We start with a helical minibinder of 85 residues, set against an ArsR family transcriptional regulator from Halonotius roseus.

The target sequence: MLIPISSVSRIRVIEAFTRNASRRLSTDDIARLSDTKPSVARSQTQRLSELGIIEAVDGEENTFELNSDDEIGQLLRQLEGVVLKRLLEGEE

The starting design: SPEEEAEIEELAEAFIKIFKVLVPDVPKLSPEEQEEIIEAFADFFVDFVIAALGLDPDDPEYSREALKREFIEELREVIERLAAQ

The predicted pose of the binder on its target:
């Protein structure tokens, strides 16, 4: 069975994690940051967890972070680092 | 500038890696669904690139529209290559 995985909302959720790559985000945080309905944020968060890009935070309900053991999770953190590096260089 | 072009290419390569993992079934979708996904992902890419590189909004070579158009074409090529596999 092939599930349509292509969703504009999934891209918005990934964007939220990329801009907040060092943070732990609740599903409510994700809905606000990605401008999606809470039910959509929950569904896409589950799909991203199944893909291994994010993982649930131990001991925190409905809270997720980028998976540091996953190649894409690592890449998204690197992307946030590029923005931070530019801001710091601009201040010098 | 050549430096900015190189940085944009590096970011594009990174985003293409993300795209392939995020939407692996995209070649199997209808053309309309593919275009919606491409459009959304290109918006993400361009907004990130403009912010990360501090691009000059007065530079017609690096306008949002021009960057988006180029990346959309690159994503279409990626989808074609995936479909050939």
């Amino acid at each position: 069975m092939l599930i349509p995985i292509s969703s504009v909302s999934r891209i918005r959720v990934i964007e939220a994690f990329t801009r907040n790559a060092s943070r732990r985000l609740s599903t409510d945080d994700i809905a606000r940051l990605s401008d999606t309905k809470p039910s959509v944020a929950r569904s896409q968060t589950q799909r991203l967890s199944e893909l291994g890009i994010i993982e649930a935070v131990d001991g925190e309900e409905n809270t997720f972070e980028l998976n540091s053991d996953d190649e894409i999770g690592q890449l998204l953190r690197q992307l946030e680092g590029v923005v931070l590096k530019r801001l710091l260089e601009g201040e010098e | 500038s050549p430096e900015e072009e190189a940085e944009i290419e590096e970011l594009a390569e990174a985003f293409i890696k993300i795209f392939k993992v995020l939407v692996p079934d995209v070649p199997k979708l209808s053309p309309e669904e593919q275009e919606e996904i491409i459009e959304a992902f290109a918006d993400f890419f361009v907004d990130f690139v403009i912010a990360a590189l501090g691009l000059d909004p007065d530079d017609p070579e690096y306008s949002r529209e021009a960057l988006k158009r180029e990346f959309i074409e690159e994503l279409r090529e990626v989808i074609e290559r995936l479909a050939a596999q």

Nothing here is measured in a lab: the structures and the effect of every change are computed predictions.

The binder lays two helices on a largely hydrophobic surface. Its first helix meets the target's Ile72, Leu75, Leu76 and Leu79, and reaches Arg10, Ile11 and Ile14. Its second runs across the target's Val8, Ile11, Ile14, Glu15 and Thr18 to Leu79 and Val83, ending with backbone hydrogen bonds to Arg86. Each step makes substitutions in the running best, initially this design.

## Step 1: Phe41Leu

The binder's Phe41, in the second helix, packs against the target's Ile11. Against the running best, the Phe41Leu variant loses on predicted affinity. It has no reliable modelled placement, so we cannot read new contacts. Leucine is still hydrophobic, which suggests that the size or shape of the ring matters.

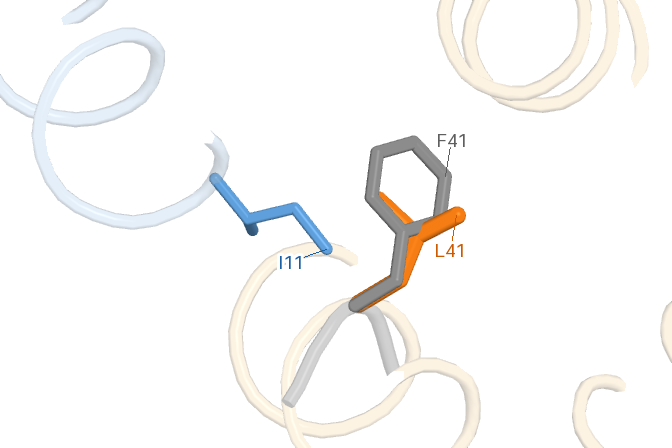
Phe41Leu beside the target's Ile11, with the old side chain gray, the new one orange and target residues blue. In every panel, a dashed line is a polar contact in that particular model; the text goes by what most predictions agree on, which may be fewer bonds.

## Step 2: Leu22Trp, Leu29Tyr, Phe44Tyr, Gly54Phe

Leu22, in the first helix, contacts the target's Arg10, Ile11 and Ile14, while Phe44, in the second, covers Ile11, Ile14, Glu15 and Thr18. In the binder's loops, Leu29 has no lasting contact and Gly54 grazes Arg86. Consider these substitutions together: predicted affinity is lowered. The binder's position becomes uncertain. All four add bulk, so crowding is plausible, but we cannot say where.

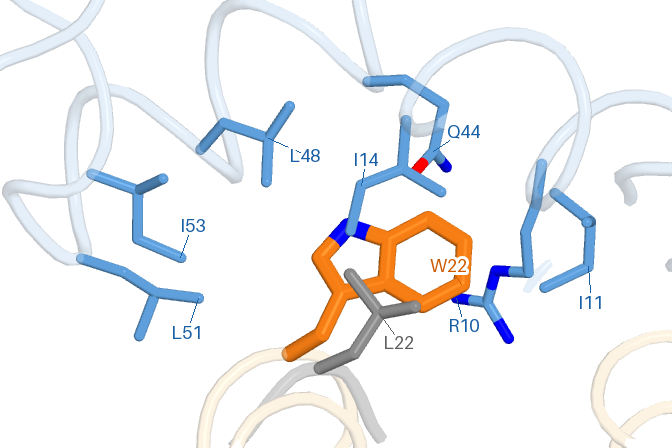
Leu22Trp among target residues including Arg10, Ile11 and Ile14.

## Step 3: Lys17Asn, Val21Tyr

On the first helix, Lys17 lies against the target's Leu75, and Val21 against Ile72. This pair, placed in the running best, shifts predicted binding unfavorably. No trustworthy complex emerges. Asparagine lacks lysine's long carbon chain, and tyrosine may be too large beside Ile72; either could be responsible.

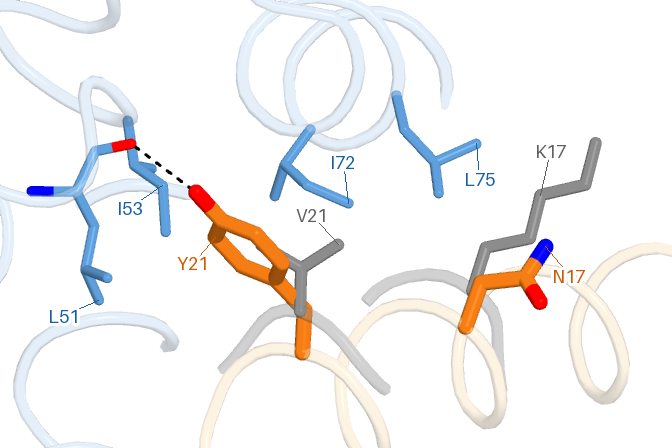
Val21Tyr and Lys17Asn near the target's Leu51, Ile53, Ile72 and Leu75.

## Step 4: Asp47Glu, Phe48His

On the second helix, Asp47 sits near the like-charged target residue Glu15, and Phe48 touches Thr18, Leu79 and Val83. The variant roughly ties with the running best on predicted affinity and is not kept.

Glu47 brushes the target's Arg19, and His48 retains Leu79 and Val83 but not Thr18. The binder's Ala51 gains Val83, while Phe44 loses Ile11. These gains and losses may simply balance.

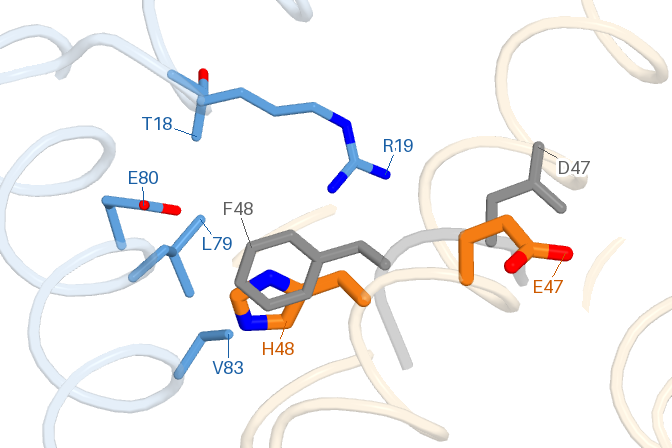
Phe48His and Asp47Glu with the target's Thr18, Arg19, Leu79 and Val83.

## Step 5: Ile18Leu

Ile18, in the first helix, nestles among the target's Ile72, Leu75 and Leu76. Consider Ile18Leu: relative to the running best, computed affinity is lowered. We get no dependable arrangement to inspect. The two side chains are isomers that branch at different carbons, so this patch probably cares about shape as well as hydrophobicity.

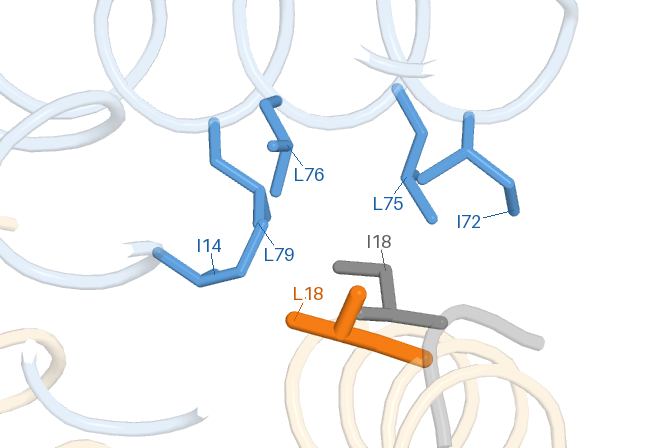
Ile18Leu with the target's Ile14, Ile72, Leu75, Leu76 and Leu79.

## Step 6: Phe15Lys, Ile37Gln, Phe44Asn, Leu53Tyr

Phe15, in the first helix, rests on the target's Leu79. In the second, Ile37 skims Ser7 and Ile11, Phe44 covers the patch around Ile14, and Leu53's backbone hydrogen-bonds to Arg86. Together, the substitutions shift predicted binding very unfavorably. The docking is unresolved. Replacing two interface phenylalanines with charged or polar groups likely costs hydrophobic burial, though no single change is isolated.

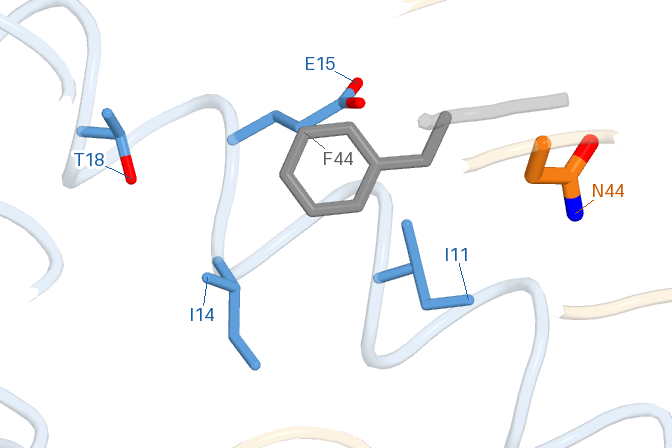
Phe44Asn facing the target's Ile11, Ile14, Glu15 and Thr18.

## Step 7: Leu11Met, Ala40Leu

The binder's Leu11, in the first helix, only just reaches the target's Leu79; Ala40, in the second, sits against Val8. Against the running best, this variant loses on modelled affinity. Its placement is too uncertain to show contacts. Leucine may overfill the space by Val8, although the more flexible methionine could also contribute.

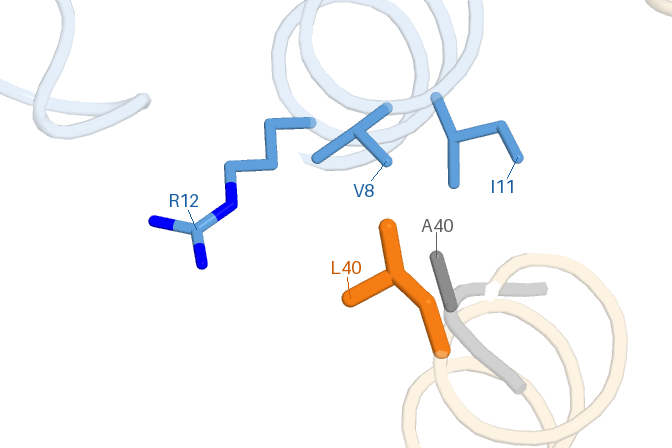
Ala40Leu near the target's Val8, Ile11 and Arg12.

## Step 8: Asp47Glu, Phe48Leu

We return to Asp47, near the target's Glu15, and Phe48, on Thr18, Leu79 and Val83. With this pair, predicted affinity is lowered. No convincing pose remains. Step 4 also had Glu47, so the difference lies at position 48: leucine does worse than histidine despite being more hydrophobic. We have no contacts to explain why.

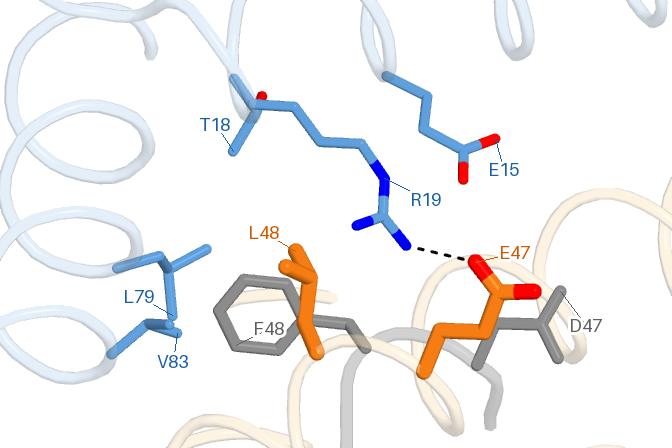
Phe48Leu and Asp47Glu with the target's Glu15, Thr18, Arg19, Leu79 and Val83.

## Step 9: Val23Phe, Ile37His

Val23, in the loop after the first helix, has no persistent target contact, and Ile37 lightly touches the target's Ser7 and Ile11. These substitutions shift predicted binding favorably, and both enter the running best.

Phe23 now packs against Ser7 and Ile11, and His37 against Ser7. Meanwhile the binder's Leu22 gives up Ile11, and Phe44 gives up Thr18. The phenyl ring plausibly buries surface that valine could not reach, but the pair shares the credit.

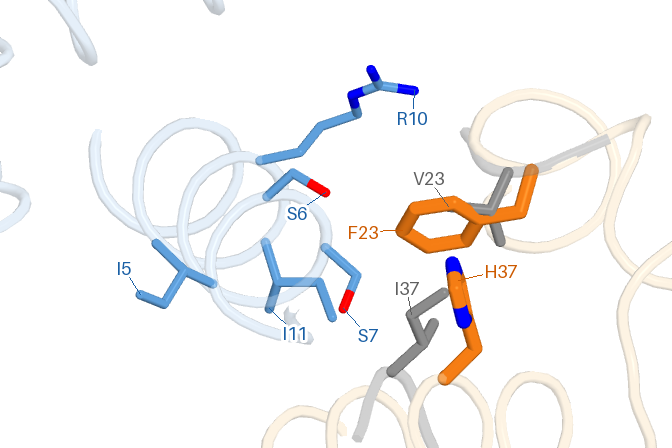
Ile37His and Val23Phe near the target's Ser7, Arg10 and Ile11.

## Step 10: Phe41His

Phe41 still rests on the target's Ile11. Against the running best, the Phe41His variant loses heavily on predicted affinity. The complex cannot be modelled with confidence. Leucine offered hydrophobicity without a ring, and histidine offers a smaller, polar ring. Taken together, they suggest this position needs a large, nonpolar aromatic face.

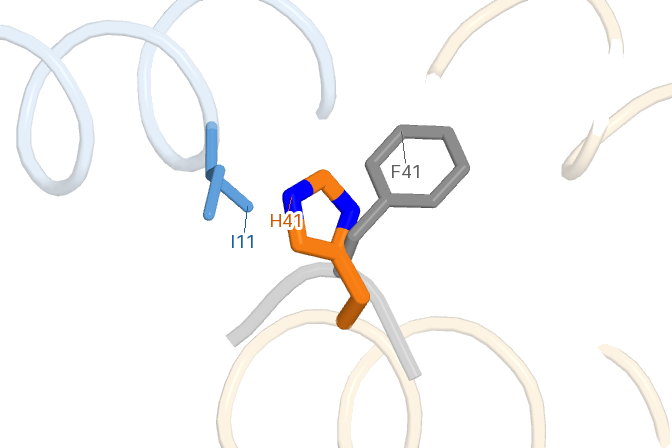
Phe41His beside the target's Ile11.

## Step 11: Phe15Asn

Phe15 is in contact with the target's Leu79. Consider Phe15Asn alone: predicted affinity is sharply lowered. The binder has no well-defined position. A short, polar amide is a poor partner for leucine, so lost hydrophobic packing is the likely cause, consistent with step 6, which put lysine here.

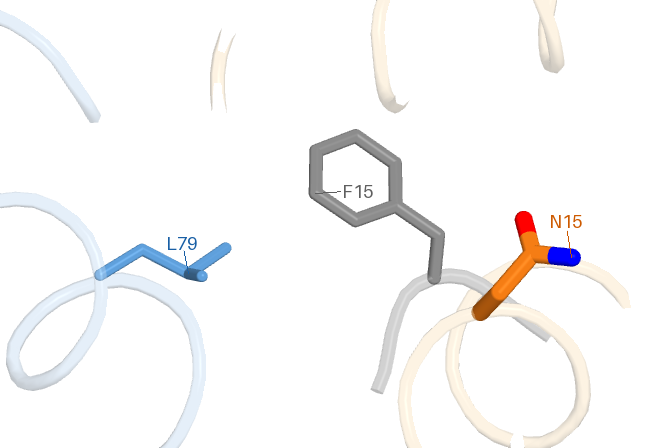
Phe15Asn next to the target's Leu79.

## Step 12: Leu22Phe, His37Ser

Leu22 packs against the target's Arg10 and Ile14, with a backbone hydrogen bond to Arg10, and His37 touches Ser7. This pair, placed in the running best, shifts expected binding strongly for the worse. No new contacts can be trusted. Phenylalanine may crowd position 22, as tryptophan may have earlier, or serine may leave a gap at 37.

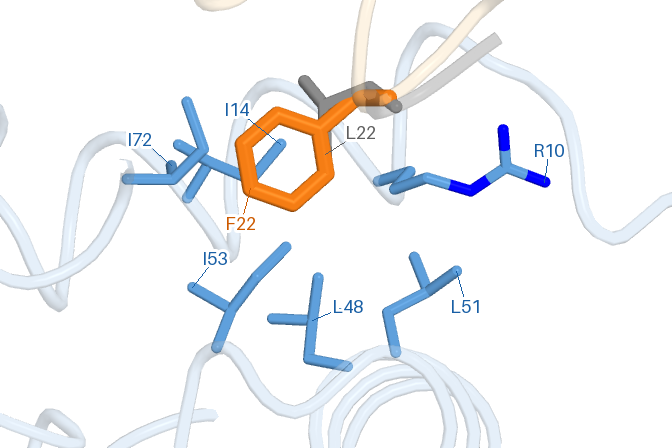
Leu22Phe amid target residues including Arg10, Ile14, Leu48 and Leu51.

## Step 13: Leu22Glu, Ala51Ser

Leu22 again starts on the target's Arg10 and Ile14, while Ala51, late in the second helix, grazes Arg86. The variant loses to the running best on predicted affinity by a wide margin. Its binding geometry is undetermined. Glutamate could in principle pair with Arg10, but burying a charge beside Ile14 is probably costly. The serine's share is unknown.

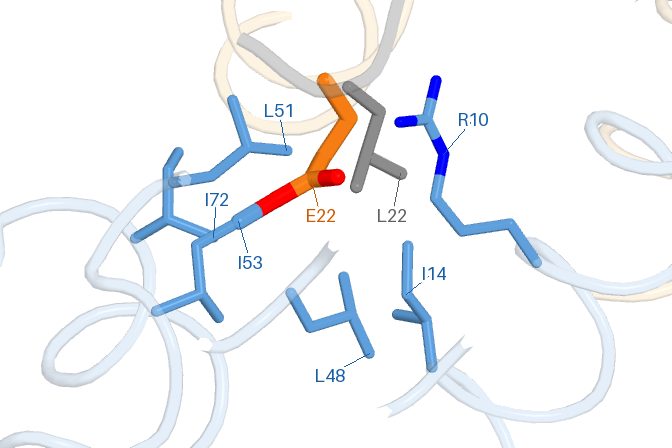
Leu22Glu amid target residues including Arg10, Ile14, Leu48 and Ile53.

## Step 14: Val21Ala

Val21 leans on the target's Ile72. Consider Val21Ala: relative to the running best, predicted affinity is greatly raised, and we carry the substitution forward.

Ala21 keeps the Ile72 contact, and the binder's Pro24 now packs against the target's Leu51. A smaller side chain may let the helix and following loop settle closer, and alanine also favors helices more than valine does. Both readings fit the loss with the tyrosine variant in step 3.

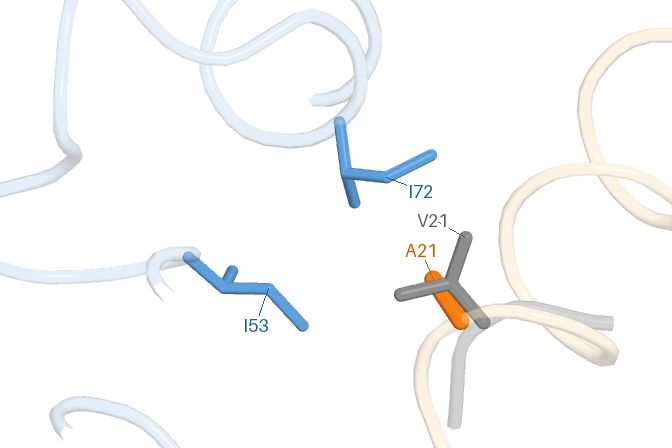
Val21Ala beside the target's Ile53 and Ile72.

## Step 15: Glu65Pro

Glu65, in the binder's third helix, makes no regular contact with the target. Glu65Pro leaves predicted binding about where it was and is not adopted. Proline makes no regular contact either. It often disrupts helices, but this position is away from the interface and apparently tolerant.

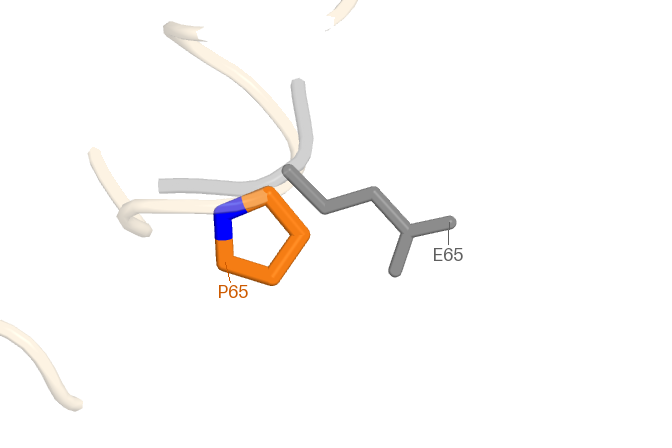
Glu65Pro, with no target residue close enough to be drawn.

## Step 16: His37Ile, Glu39Arg, Ala52Val, Lys68Arg

His37 touches the target's Ser7, and Ala52, near the end of the second helix, now only brushes Val82, Val83 and Arg86. The binder's Glu39 and Lys68 have no stable target contact. Against the running best, this variant loses heavily on computed affinity.

Ile37 keeps Ser7, and neither arginine engages the target. Val52 packs on Val83 and Arg86, with a backbone hydrogen bond to Arg86. The binder's Ala40 gains Val8, but Ile18 loses Ile72. Perhaps gains at the edges displace the central packing; the contacts alone do not explain so large a drop.

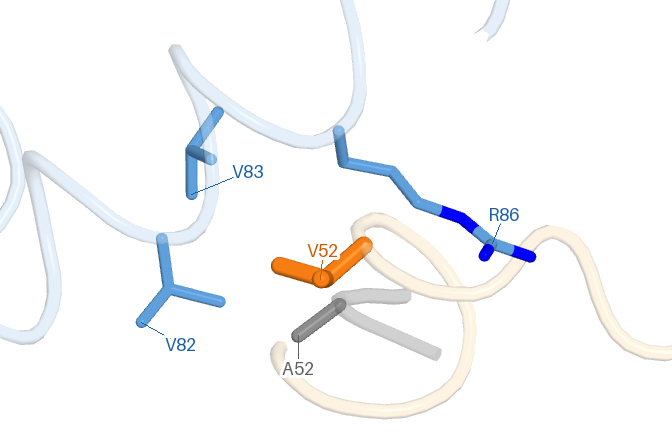
Ala52Val with the target's Val82, Val83 and Arg86.

## Step 17: Glu36Phe, Ala52Trp

At opposite ends of the second helix, Glu36 skims the target's Ile3 and Pro4, and Ala52 skims Val82, Val83 and Arg86. With both substitutions, predicted affinity is greatly lowered.

Phe36 reaches Ile3 and Val8, and Trp52 lies against Arg19 and Val83. New contacts, then, need not mean a better design. Bulky rings at both ends may prop the helix out of its preferred position.

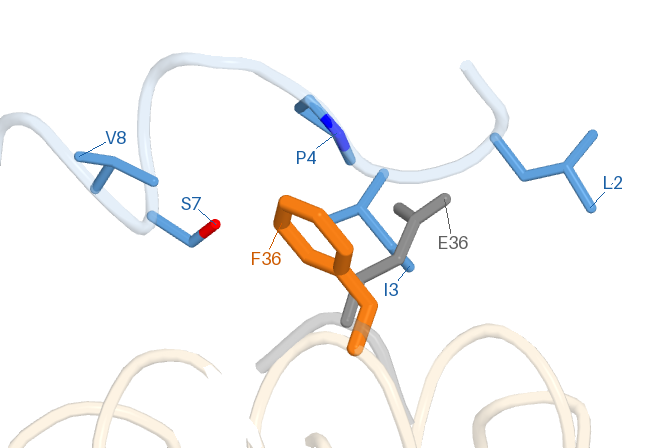
Glu36Phe near target residues including Ile3, Pro4 and Val8.

## Step 18: Ala14Asp, Glu36Ala, His37Ile, Phe48Thr

Ala14, in the first helix, now just grazes the target's Leu75. Glu36 skims Ile3 and Pro4, His37 touches Ser7, and Phe48 rests on Leu79 and Val83. These substitutions shift predicted binding favorably, and all four are kept.

Asp14 packs against Leu75, Ala36 brushes Val8, and Ile37, the original residue restored, holds Ser7. Thr48 only lightly touches Leu79 and Val83. Elsewhere, the binder's Glu33 gains a hydrogen bond to Ser7 and Ala51 meets Val83, though Asp47 again approaches Glu15. Smaller residues at 36 and 48 may let the helix seat better, but no substitution is isolated.

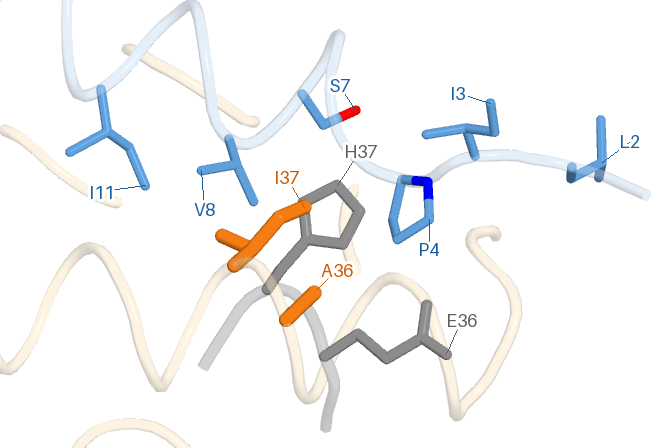
His37Ile and Glu36Ala near target residues including Ile3, Ser7, Val8 and Ile11.

## The design and its target

Step 18 gives the best design overall, predicted to bind far better than the start through a confidently modelled interface. It carries Ala14Asp, Val21Ala, Val23Phe, Glu36Ala and Phe48Thr.

Its sequence: SPEEEAEIEELAEDFIKIFKALFPDVPKLSPEEQEAIIEAFADFFVDTVIAALGLDPDDPEYSREALKREFIEELREVIERLAAQ

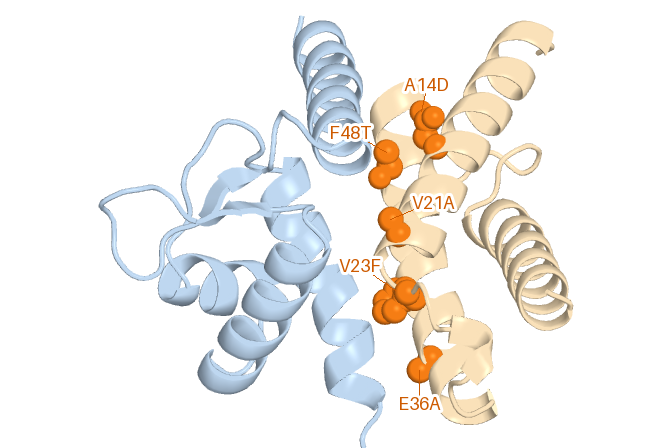
The final complex, with the target pale blue, the binder pale orange and side chains that differ from the start as orange spheres.

What does this target want? The predictions favor a closely fitted hydrophobic core: the binder's Phe15 on the target's Leu79, Ile18 on Ile72 and Leu76, and Phe41 on Ile11. Each fares worse when replaced alone. They also favor keeping Leu22 on Arg10 and Ile14, and Phe44 across Ile11, Ile14 and Glu15, although those two are only changed in combinations.

Around that core, the clearest preference is a small alanine at binder position 21, facing the target's Ile72. Phenylalanine at 23, covering Ser7, Arg10 and Ile11, also belongs to the favored design, as does Glu33's hydrogen bond to Ser7. Position 37 can take isoleucine or histidine, and position 48 need not be aromatic, though leucine there fares poorly.

The predictions argue against polar groups in the core, and even against conservative swaps at binder positions 18 and 41. More tentatively, they argue against added bulk at 21, 22, 40 and 52, where every enlargement comes in a losing combination.